Student: The target is a protein-tyrosine-phosphatase from Agaricomycetes, with this sequence: MEPHAIPRITGAELANIIKSDNNLPWQDYLVVDVRDSDWKGGNIKGSYNLPSLKFQAGVDSLISKTKDVPMVIFHCKFSQERGPVAAAIYDARRALQEADGYKKQQVYVLHGGFNTFATTYKNDPRLVENWNENVVIW

The starting minibinder is: SEPKAILLDFQADLAERANPENRRVVYELISALRSGRLTIGENFVKLLRLIEKQGMKAPVEFRRDFVEAFGELFTPEQIEESRRLIEKIAQ

Co-folded model of the target and the binder:
Amino acid sequence: MEPHAIPRITGAELANIIKSDNNLPWQDYLVVDVRDSDWKGGNIKGSYNLPSLKFQAGVDSLISKTKDVPMVIFHCKFSQERGPVAAAIYDARRALQEADGYKKQQVYVLHGGFNTFATTYKNDPRLVENWNENVVIW
Amino acid sequence: SEPKAILLDFQADLAERANPENRRVVYELISALRSGRLTIGENFVKLLRLIEKQGMKAPVEFRRDFVEAFGELFTPEQIEESRRLIEKIAQ
């Protein structure tokens, strides 16, 4: 199961989901941000940060909390390594925990990660919160 | 797979911020990790040595957290060297 491709969603598609009056985080969707210290300086509005360094310890709890959430979107800074791996672990582990009552769920990776999303949307407080371009993360 | 992905992402971010000479060396470390020519522990120590030697800016918290999370992938010597380098880089 190693070459497991999780489908991607664009920043524009995610922005539309977040801006919809009927969509609430933890109910209709959840954005899972797996950045570590590089999450400082801004995040997608309503996102949940589960740092990649802590992902294994936290993934089962995340699966339980998102049991009935129809859409879960993973990302890191660029969505090249940490985000896709986290999404694949989540998806595979959720399938192994086939408990009665788990709803069908779509799992995505945010194409371009936070970097691309923020480049477009950093000035829209409905989409990006805690924006601070002066934060030093290194 | 997970520790490898984390280390690769860290190196990519570092390469983006590096001057051209240092970027080339970081890309060689990325290549060595992807190909398996270096273990995770070997790669991490070489990366810390580069950061320390070249005075590069890198997240201090990440370096400590990686060793704590994945210390079983390191030899005792690599753990000792990593902790020593982390302390030096923080100064």

Tutor: All the structures and binding effects we discuss are predicted by computation, and none is measured in a laboratory.

Student: What does the first step, Pro59Asp in a binder loop, do?

Tutor: It is predicted to be strongly deleterious. Pro59 rests against the target's Trp138, and with aspartate there the binder has no reliably modelled position. Proline may help here by stiffening the loop and offering a nonpolar surface. The starting sequence remains our working design.

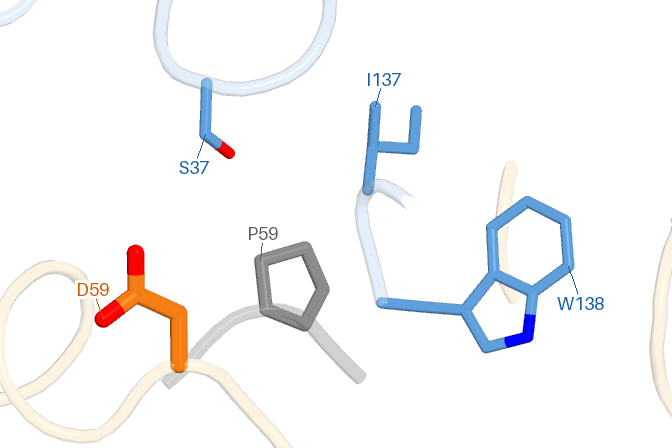
Pro59Asp is overlaid on the earlier pose, with the old side chain gray, the new one orange and target Ser37, Ile137 and Trp138 blue. These views use one predicted model apiece and draw its polar contacts as dashes; the discussion ignores those that don't recur across predictions.

Student: What about Ala58Arg in that loop, with Ala69Gly in helix 4?

Tutor: The pair ranks far lower. Ala58 only grazes target Trp138, as Ala69 does target Leu53, and the variant cannot be placed with confidence. Arginine might crowd the loop, or glycine loosen the helix, but such faint contacts do not explain the result.

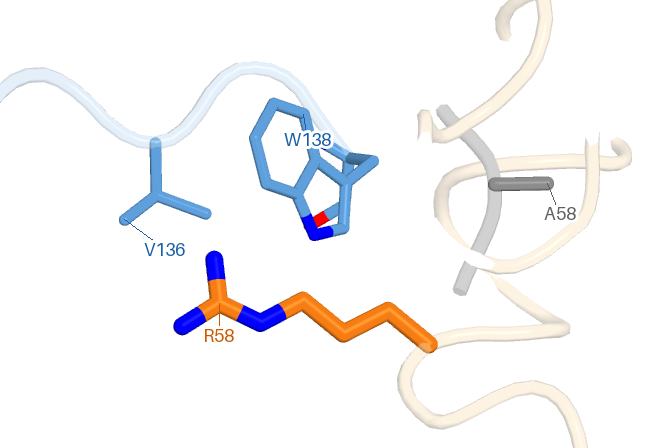
Ala58Arg is overlaid on the earlier pose beside target Val136 and Trp138.

Student: Suppose two aspartates become amides, Asp9Asn in helix 1 and Asp65Asn in helix 4?

Tutor: That is expected to reduce affinity sharply, leaving the binding geometry uncertain. Asp9 forms a salt bridge with target Arg82 and a hydrogen bond to its backbone, while Asp65 lies against target Leu53. Asparagine keeps the size but removes the charge, so the salt bridge is a likely casualty, though either mutation could contribute.

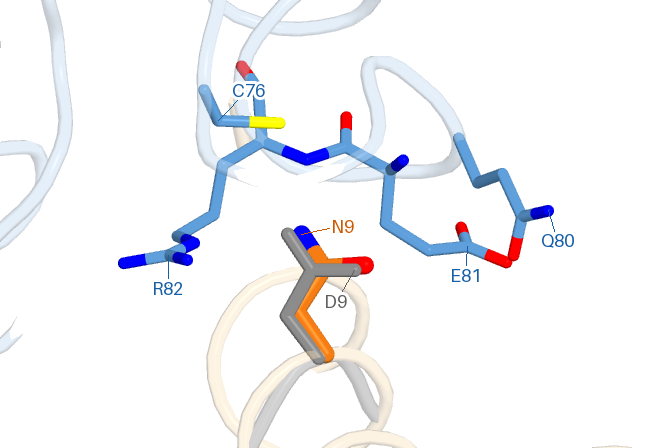
Asp9Asn is superimposed on the earlier pose near target Cys76, Gln80, Glu81 and Arg82.

Student: How do Arg17Tyr in helix 1 and Arg34Lys in helix 2 fare?

Tutor: They score far below the working design, with no dependable model of the complex. Arg17 leans on target Trp138, and Arg34 pairs with target Glu81. Lysine retains the positive charge, but has less reach and fewer ways to form hydrogen bonds.

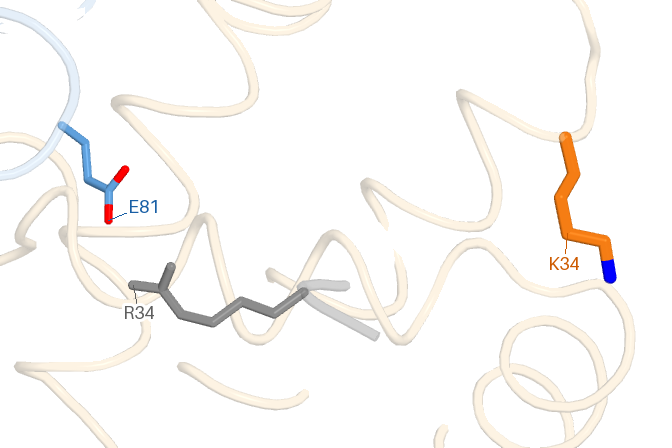
Arg34Lys is overlaid on the earlier pose next to target Glu81.

Student: And Arg17Tyr alone?

Tutor: It too is computed to be very unfavorable, so the previous loss need not involve Lys34. Tyrosine might seem a natural partner for target Trp138, yet no convincing bound arrangement emerges. Arginine's flexible chain or its charge may suit this spot better than a rigid ring.

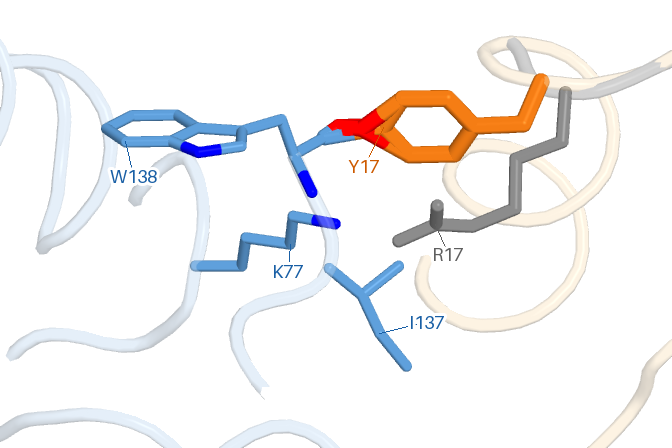
Arg17Tyr is shown with target Lys77, Ile137 and Trp138.

Student: What happens with Phe62Met and Asp65Asn, both in helix 4?

Tutor: The variant ranks lower, though by less than the earlier ones. Both original residues touch target Leu53, and where their replacements sit is uncertain. Methionine stays hydrophobic but lacks phenylalanine's flat face, which may weaken the packing.

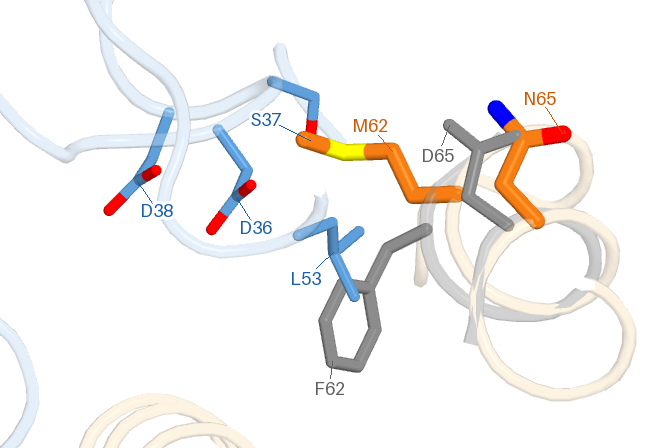
Phe62Met and Asp65Asn are laid onto the earlier pose near target Asp36, Ser37, Asp38 and Leu53.

Student: Back in helix 1, what about Leu8Tyr with Asp13Thr?

Tutor: This step is predicted to be highly deleterious. Leu8 sits against target Glu81, and Asp13 makes a salt bridge with target Lys77. The variant has no trustworthy placement, but threonine cannot supply that charge pair, and tyrosine may be too bulky.

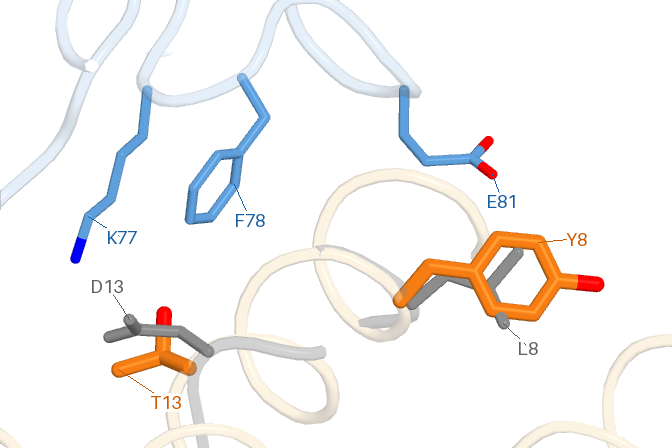
Leu8Tyr and Asp13Thr are overlaid on the earlier pose with target Lys77, Phe78 and Glu81.

Student: And Ile6Glu in helix 1 together with Phe62Val?

Tutor: They rank far lower, and the binder's position becomes unclear. Ile6 covers target Ser52 and Leu53, and Phe62 also meets that leucine. Adding a charge on one side and shrinking the other probably strips away its hydrophobic cover. The working design is still the starting sequence.

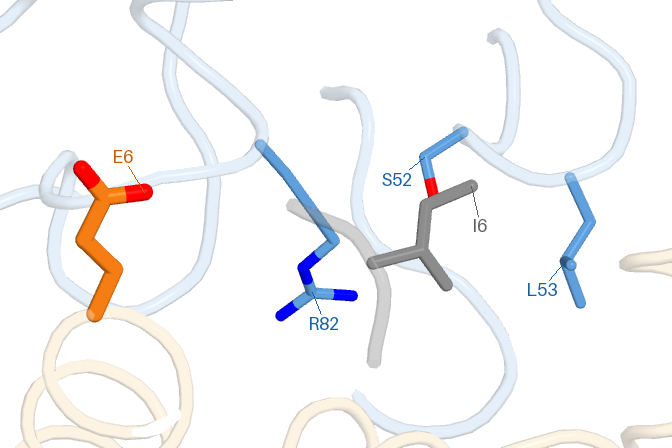
Ile6Glu is superimposed on the earlier pose beside target Ser52, Leu53 and Arg82.

Student: What does Glu2Leu do, at the beginning of helix 1?

Tutor: It is expected to enhance affinity greatly. Glu2 hydrogen-bonds to target Gln56 and touches Ile89. Leucine gives up that bond but nestles among the target's Phe55, Gln56, Val85 and Ile89. This patch is mostly hydrophobic, so it probably welcomes leucine, whereas burying glutamate means pulling water off a charge. Elsewhere, binder Asp13 gains contact with target Trp138, and binder Phe62 loses its packing against target Leu53. Leu2 enters the working design.

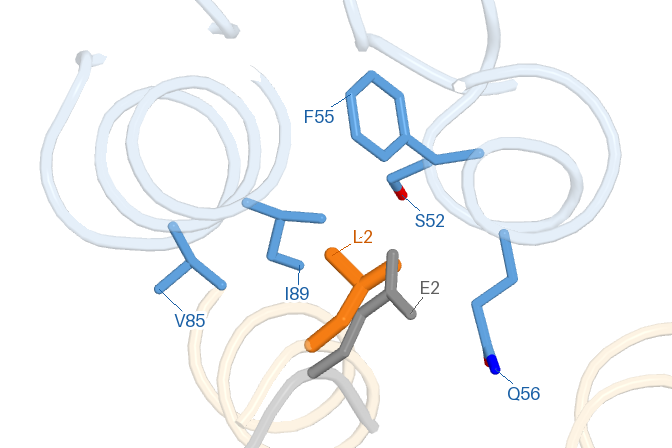
Glu2Leu is shown among target Ser52, Phe55, Gln56, Val85 and Ile89.

Student: On that background, how do Leu8Lys and Glu16Trp in helix 1 compare?

Tutor: They score far below it, without a credible bound model. Leu8 lies against target Glu81, while Glu16 only skims target Lys77 and Phe78. Lysine beside an acid and tryptophan beside a ring both sound sensible, but compatible chemistry also needs suitable geometry. Which mutation does the harm is unresolved.

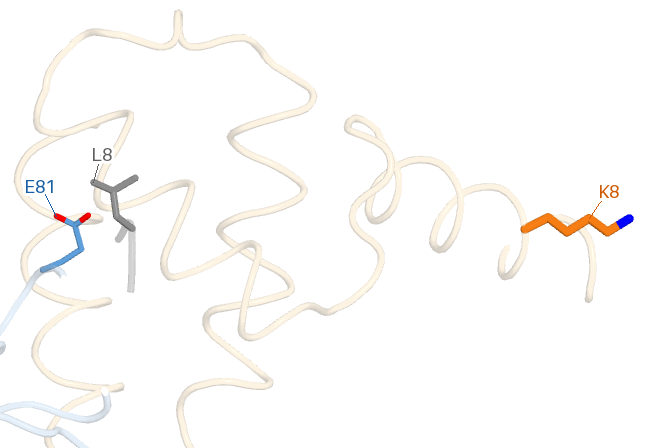
Leu8Lys is overlaid on the earlier pose beside target Glu81.

Student: What about Asp13Glu with Arg17Met?

Tutor: Together they are predicted to be neutral. Glu13 preserves the salt bridge to target Lys77 and the contact with Trp138, and Met17 rests on that tryptophan as arginine does. Asp13's close approach to the target's like-charged Asp38 disappears, but binder Glu61 now comes near target Asp36. With the main interactions preserved, those changes may cancel. The working design keeps Asp13 and Arg17.

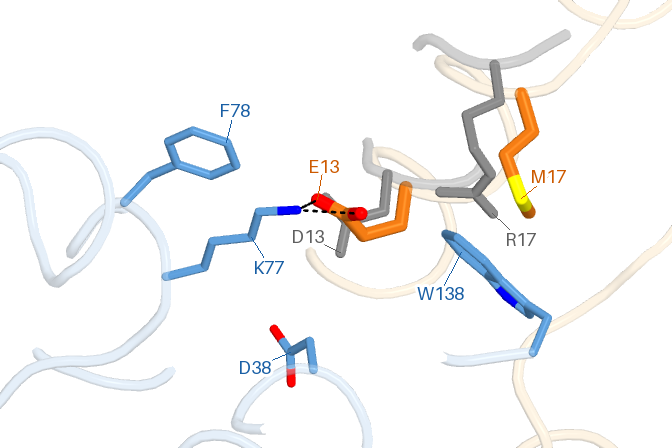
Asp13Glu and Arg17Met appear with target Asp38, Lys77, Phe78 and Trp138.

Student: And Glu16Arg, with Arg63Met in helix 4?

Tutor: That pair is computed to be favorable. Arg16 lies against target Phe78, which glutamate hardly reaches, and a long cationic side chain generally suits an aromatic face. Position 63 has no lasting target contact before or after. Binder Phe62 gains packing against target Asp36 and Leu53, while binder Phe10 and Asp13 lose theirs with target Trp138. Arg16 offers the more direct explanation, but the effects are not separated. Both mutations carry forward.

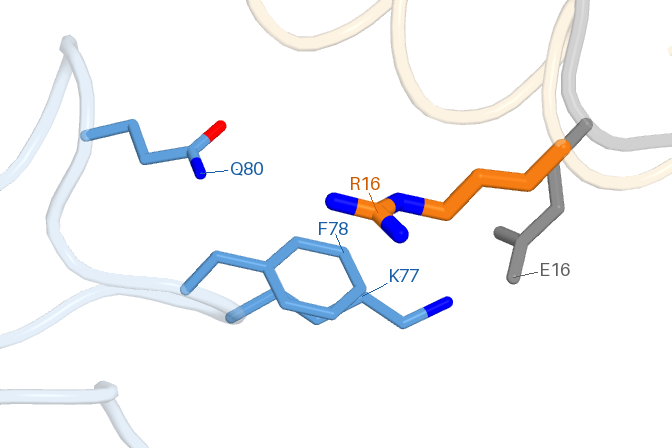
Glu16Arg is shown near target Lys77, Phe78 and Gln80.

Student: What follows from Asp9Gln and Arg16Phe?

Tutor: They are expected to reduce affinity substantially. Asp9 hydrogen-bonds to the backbone of target Glu81 and Arg82 and pairs with the arginine's charge, whereas Gln9 merely touches Arg82. Phe16 makes no stable contact, giving up target Phe78. Binder Asp13 also loses its salt bridge to target Lys77, although it and Leu14 gain contact with target Trp138. The added packing apparently cannot replace the polar network.

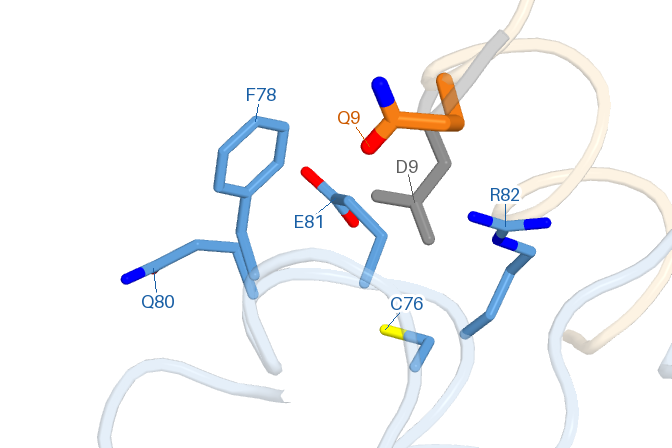
Asp9Gln appears with target Cys76, Phe78, Gln80, Glu81 and Arg82.

Student: How about Ala5Gly in helix 1, with Pro59Leu?

Tutor: The variant ranks far lower and cannot be positioned reliably. Ala5 fits against target Glu81 and Val85, while Pro59 now just brushes target Ser37. Glycine removes the contacting methyl group, and both mutations free the backbone, which may make the binding shape harder to hold.

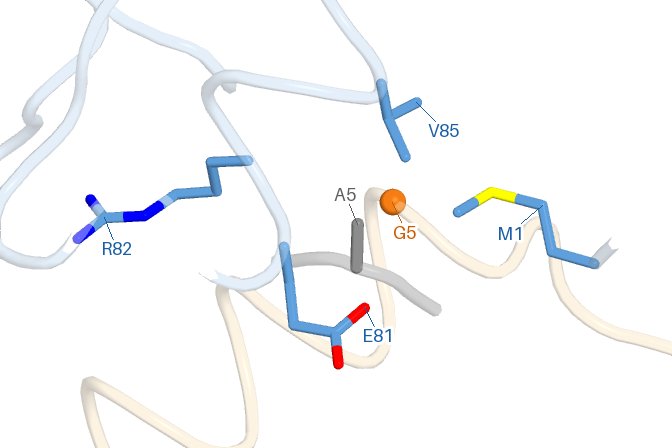
Ala5Gly is laid onto the earlier pose near target Met1, Glu81, Arg82 and Val85.

Student: What if the side chains grow, with Leu2Trp and Ala5Leu?

Tutor: That is computed to be strongly unfavorable. Trp2 keeps leucine's partners and adds target Ser52 and Ala86, including a hydrogen bond to the serine's backbone. However, Leu5 retains only target Val85, binder Ile6 loses target Arg82, and binder Asp9 loses its hydrogen bonds to the target backbone. Binder Arg17 also approaches the target's positive Lys77. The extra bulk may lever helix 1 out of place, gaining local contacts at the expense of more valuable ones.

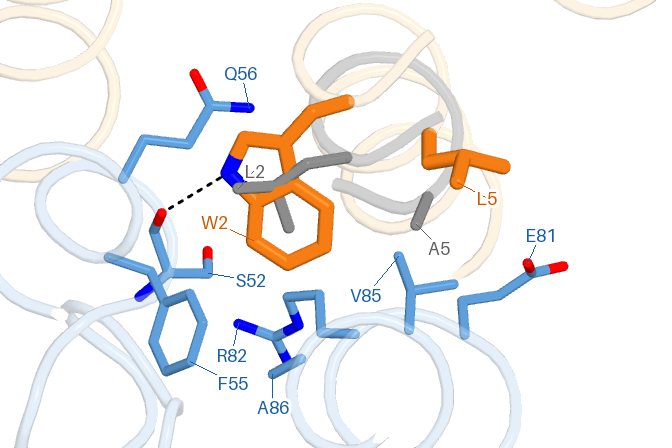
Leu2Trp and Ala5Leu are shown with target Ser52, Phe55, Gln56, Glu81, Arg82, Val85 and Ala86.

Student: What about Ser1Gly at the binder's tip, plus Asp65Phe?

Tutor: They score below the working design. Position 1 scarcely meets target Val85, and position 65 scarcely meets target Leu53, both before and after. The contacts leave this loss unexplained.

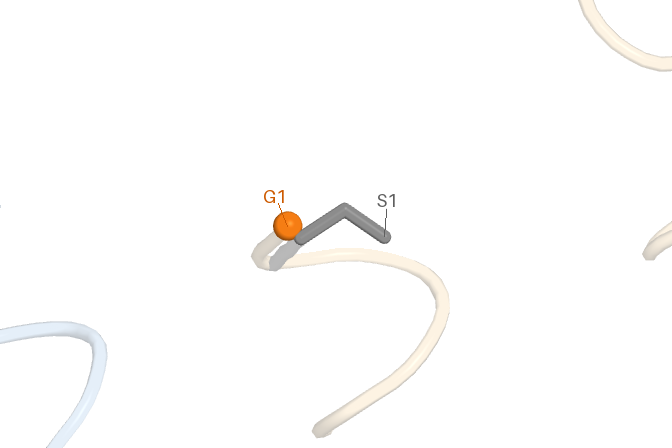
Ser1Gly is shown with no target residue close enough to draw.

Student: How does Pro59Asp fare here, alongside Phe70Leu in helix 4?

Tutor: The combination is predicted to be beneficial, and both mutations join the working design. Asp59 hydrogen-bonds to target Ser37, which proline only brushes, and settles against target Trp138 with a hydrogen bond between their backbones. Leu70 keeps phenylalanine's contact with target Leu53. Binder Glu61 gains a salt bridge to target Lys40, binder Ala69 replaces Phe66 against target Leu53, and binder Leu2 loses contact with target Gln56.

Pro59Asp alone ranks far lower on the starting sequence, so its effect seems to depend on context. Leu70 or the mutations already carried forward may let the loop use aspartate's hydrogen bonding, but this step cannot assign credit.

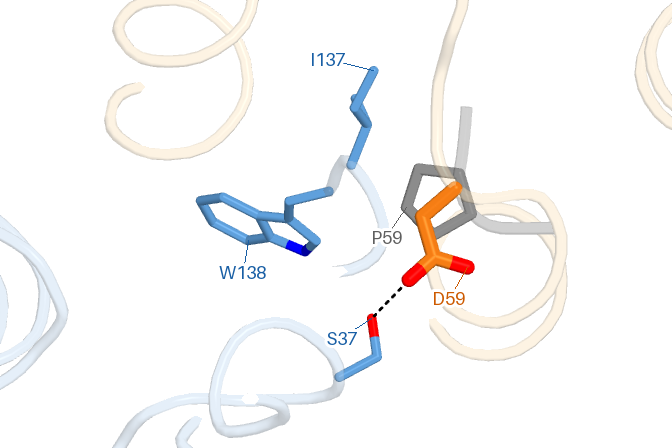
Pro59Asp appears beside target Ser37, Ile137 and Trp138.

Student: What do Asp13Ile and Arg17Tyr do to that design?

Tutor: They are expected to reduce affinity markedly, and no clear binding arrangement remains. Asp13 pairs with target Lys77 and touches Trp138, while Arg17 now lies against target Ile137 and hydrogen-bonds to the backbone of Trp138. Isoleucine cannot form the salt bridge, and tyrosine again may be a poor substitute for a flexible chain.

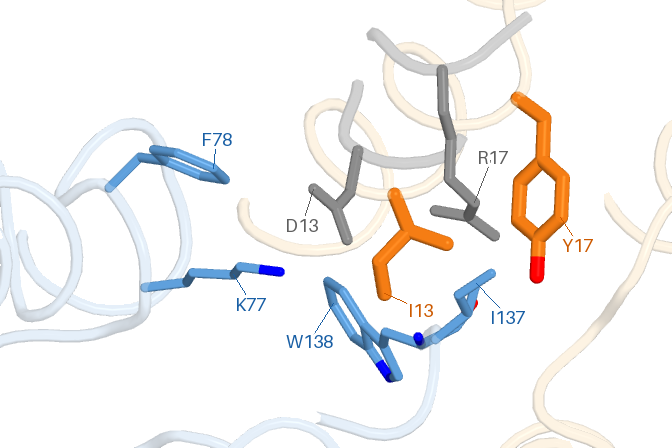
Asp13Ile and Arg17Tyr are overlaid on the earlier pose with target Lys77, Phe78, Ile137 and Trp138.

Student: And Arg17Val with Asp59Trp?

Tutor: They rank far lower, with too uncertain a model to assign new contacts. Valine's short, nonpolar side chain cannot mimic arginine's reach toward target Ile137 and Trp138. Tryptophan probably sacrifices the hydrogen bond to target Ser37 and may crowd the loop. Neither is kept.

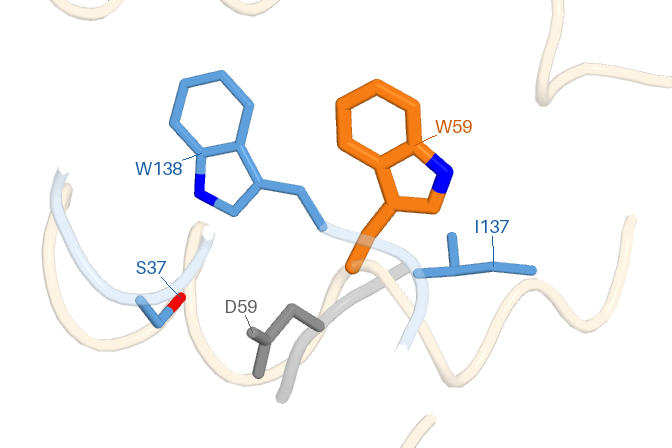
Asp59Trp is superimposed on the earlier pose near target Ser37, Ile137 and Trp138.

Student: Which design ranks highest overall?

Tutor: The one carrying Glu2Leu, Glu16Arg, Pro59Asp, Arg63Met and Phe70Leu. It scores far above the start, and its interface is predicted with confidence. Its sequence is: SLPKAILLDFQADLARRANPENRRVVYELISALRSGRLTIGENFVKLLRLIEKQGMKADVEFMRDFVEALGELFTPEQIEESRRLIEKIAQ

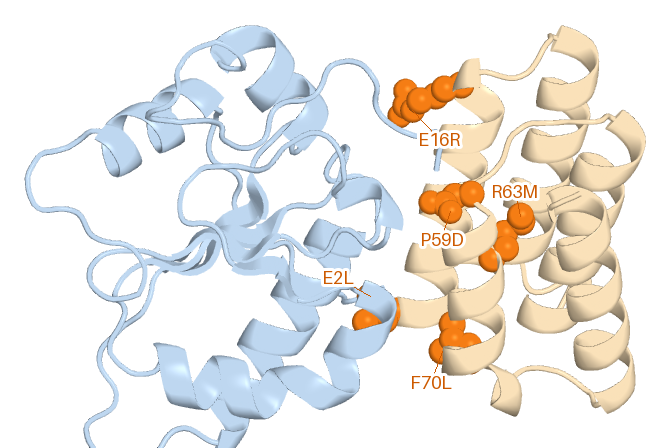
The whole final complex shows the target in pale blue and the binder in pale orange, with side chains that differ from the start as orange spheres.

Student: So what does this target want from a binder?

Tutor: The predictions favor a helix 1 that begins with compact hydrophobic residues. Leucine at position 2, against target Phe55, Val85 and Ile89, has the clearest support, since its gain comes from a single mutation. Small Ala5 and nonpolar Ile6 and Leu8 continue that surface.

Further along, they favor acids facing the target's positive charges: Asp9 for Arg82 and the nearby backbone, and aspartate or possibly glutamate at 13 for Lys77. Long, flexible side chains suit positions 16 and 17, with arginines meeting target Phe78 and the Ile137 and Trp138 tail. In the final setting, binder Asp59 bonds to target Ser37 and Trp138, binder Arg34 and Glu61 pair with target Glu81 and Lys40, and binder Phe62, Ala69 and Leu70 cover target Leu53.

The predictions disfavor tyrosine at 17, and variants that remove the charge at 9 or 13, enlarge 2 and 5 together, put glycine in the contacting helices or weaken the hydrophobic cover of target Leu53. Most of those warnings come from paired mutations, so they apply most firmly to the combinations and backgrounds in which they appear.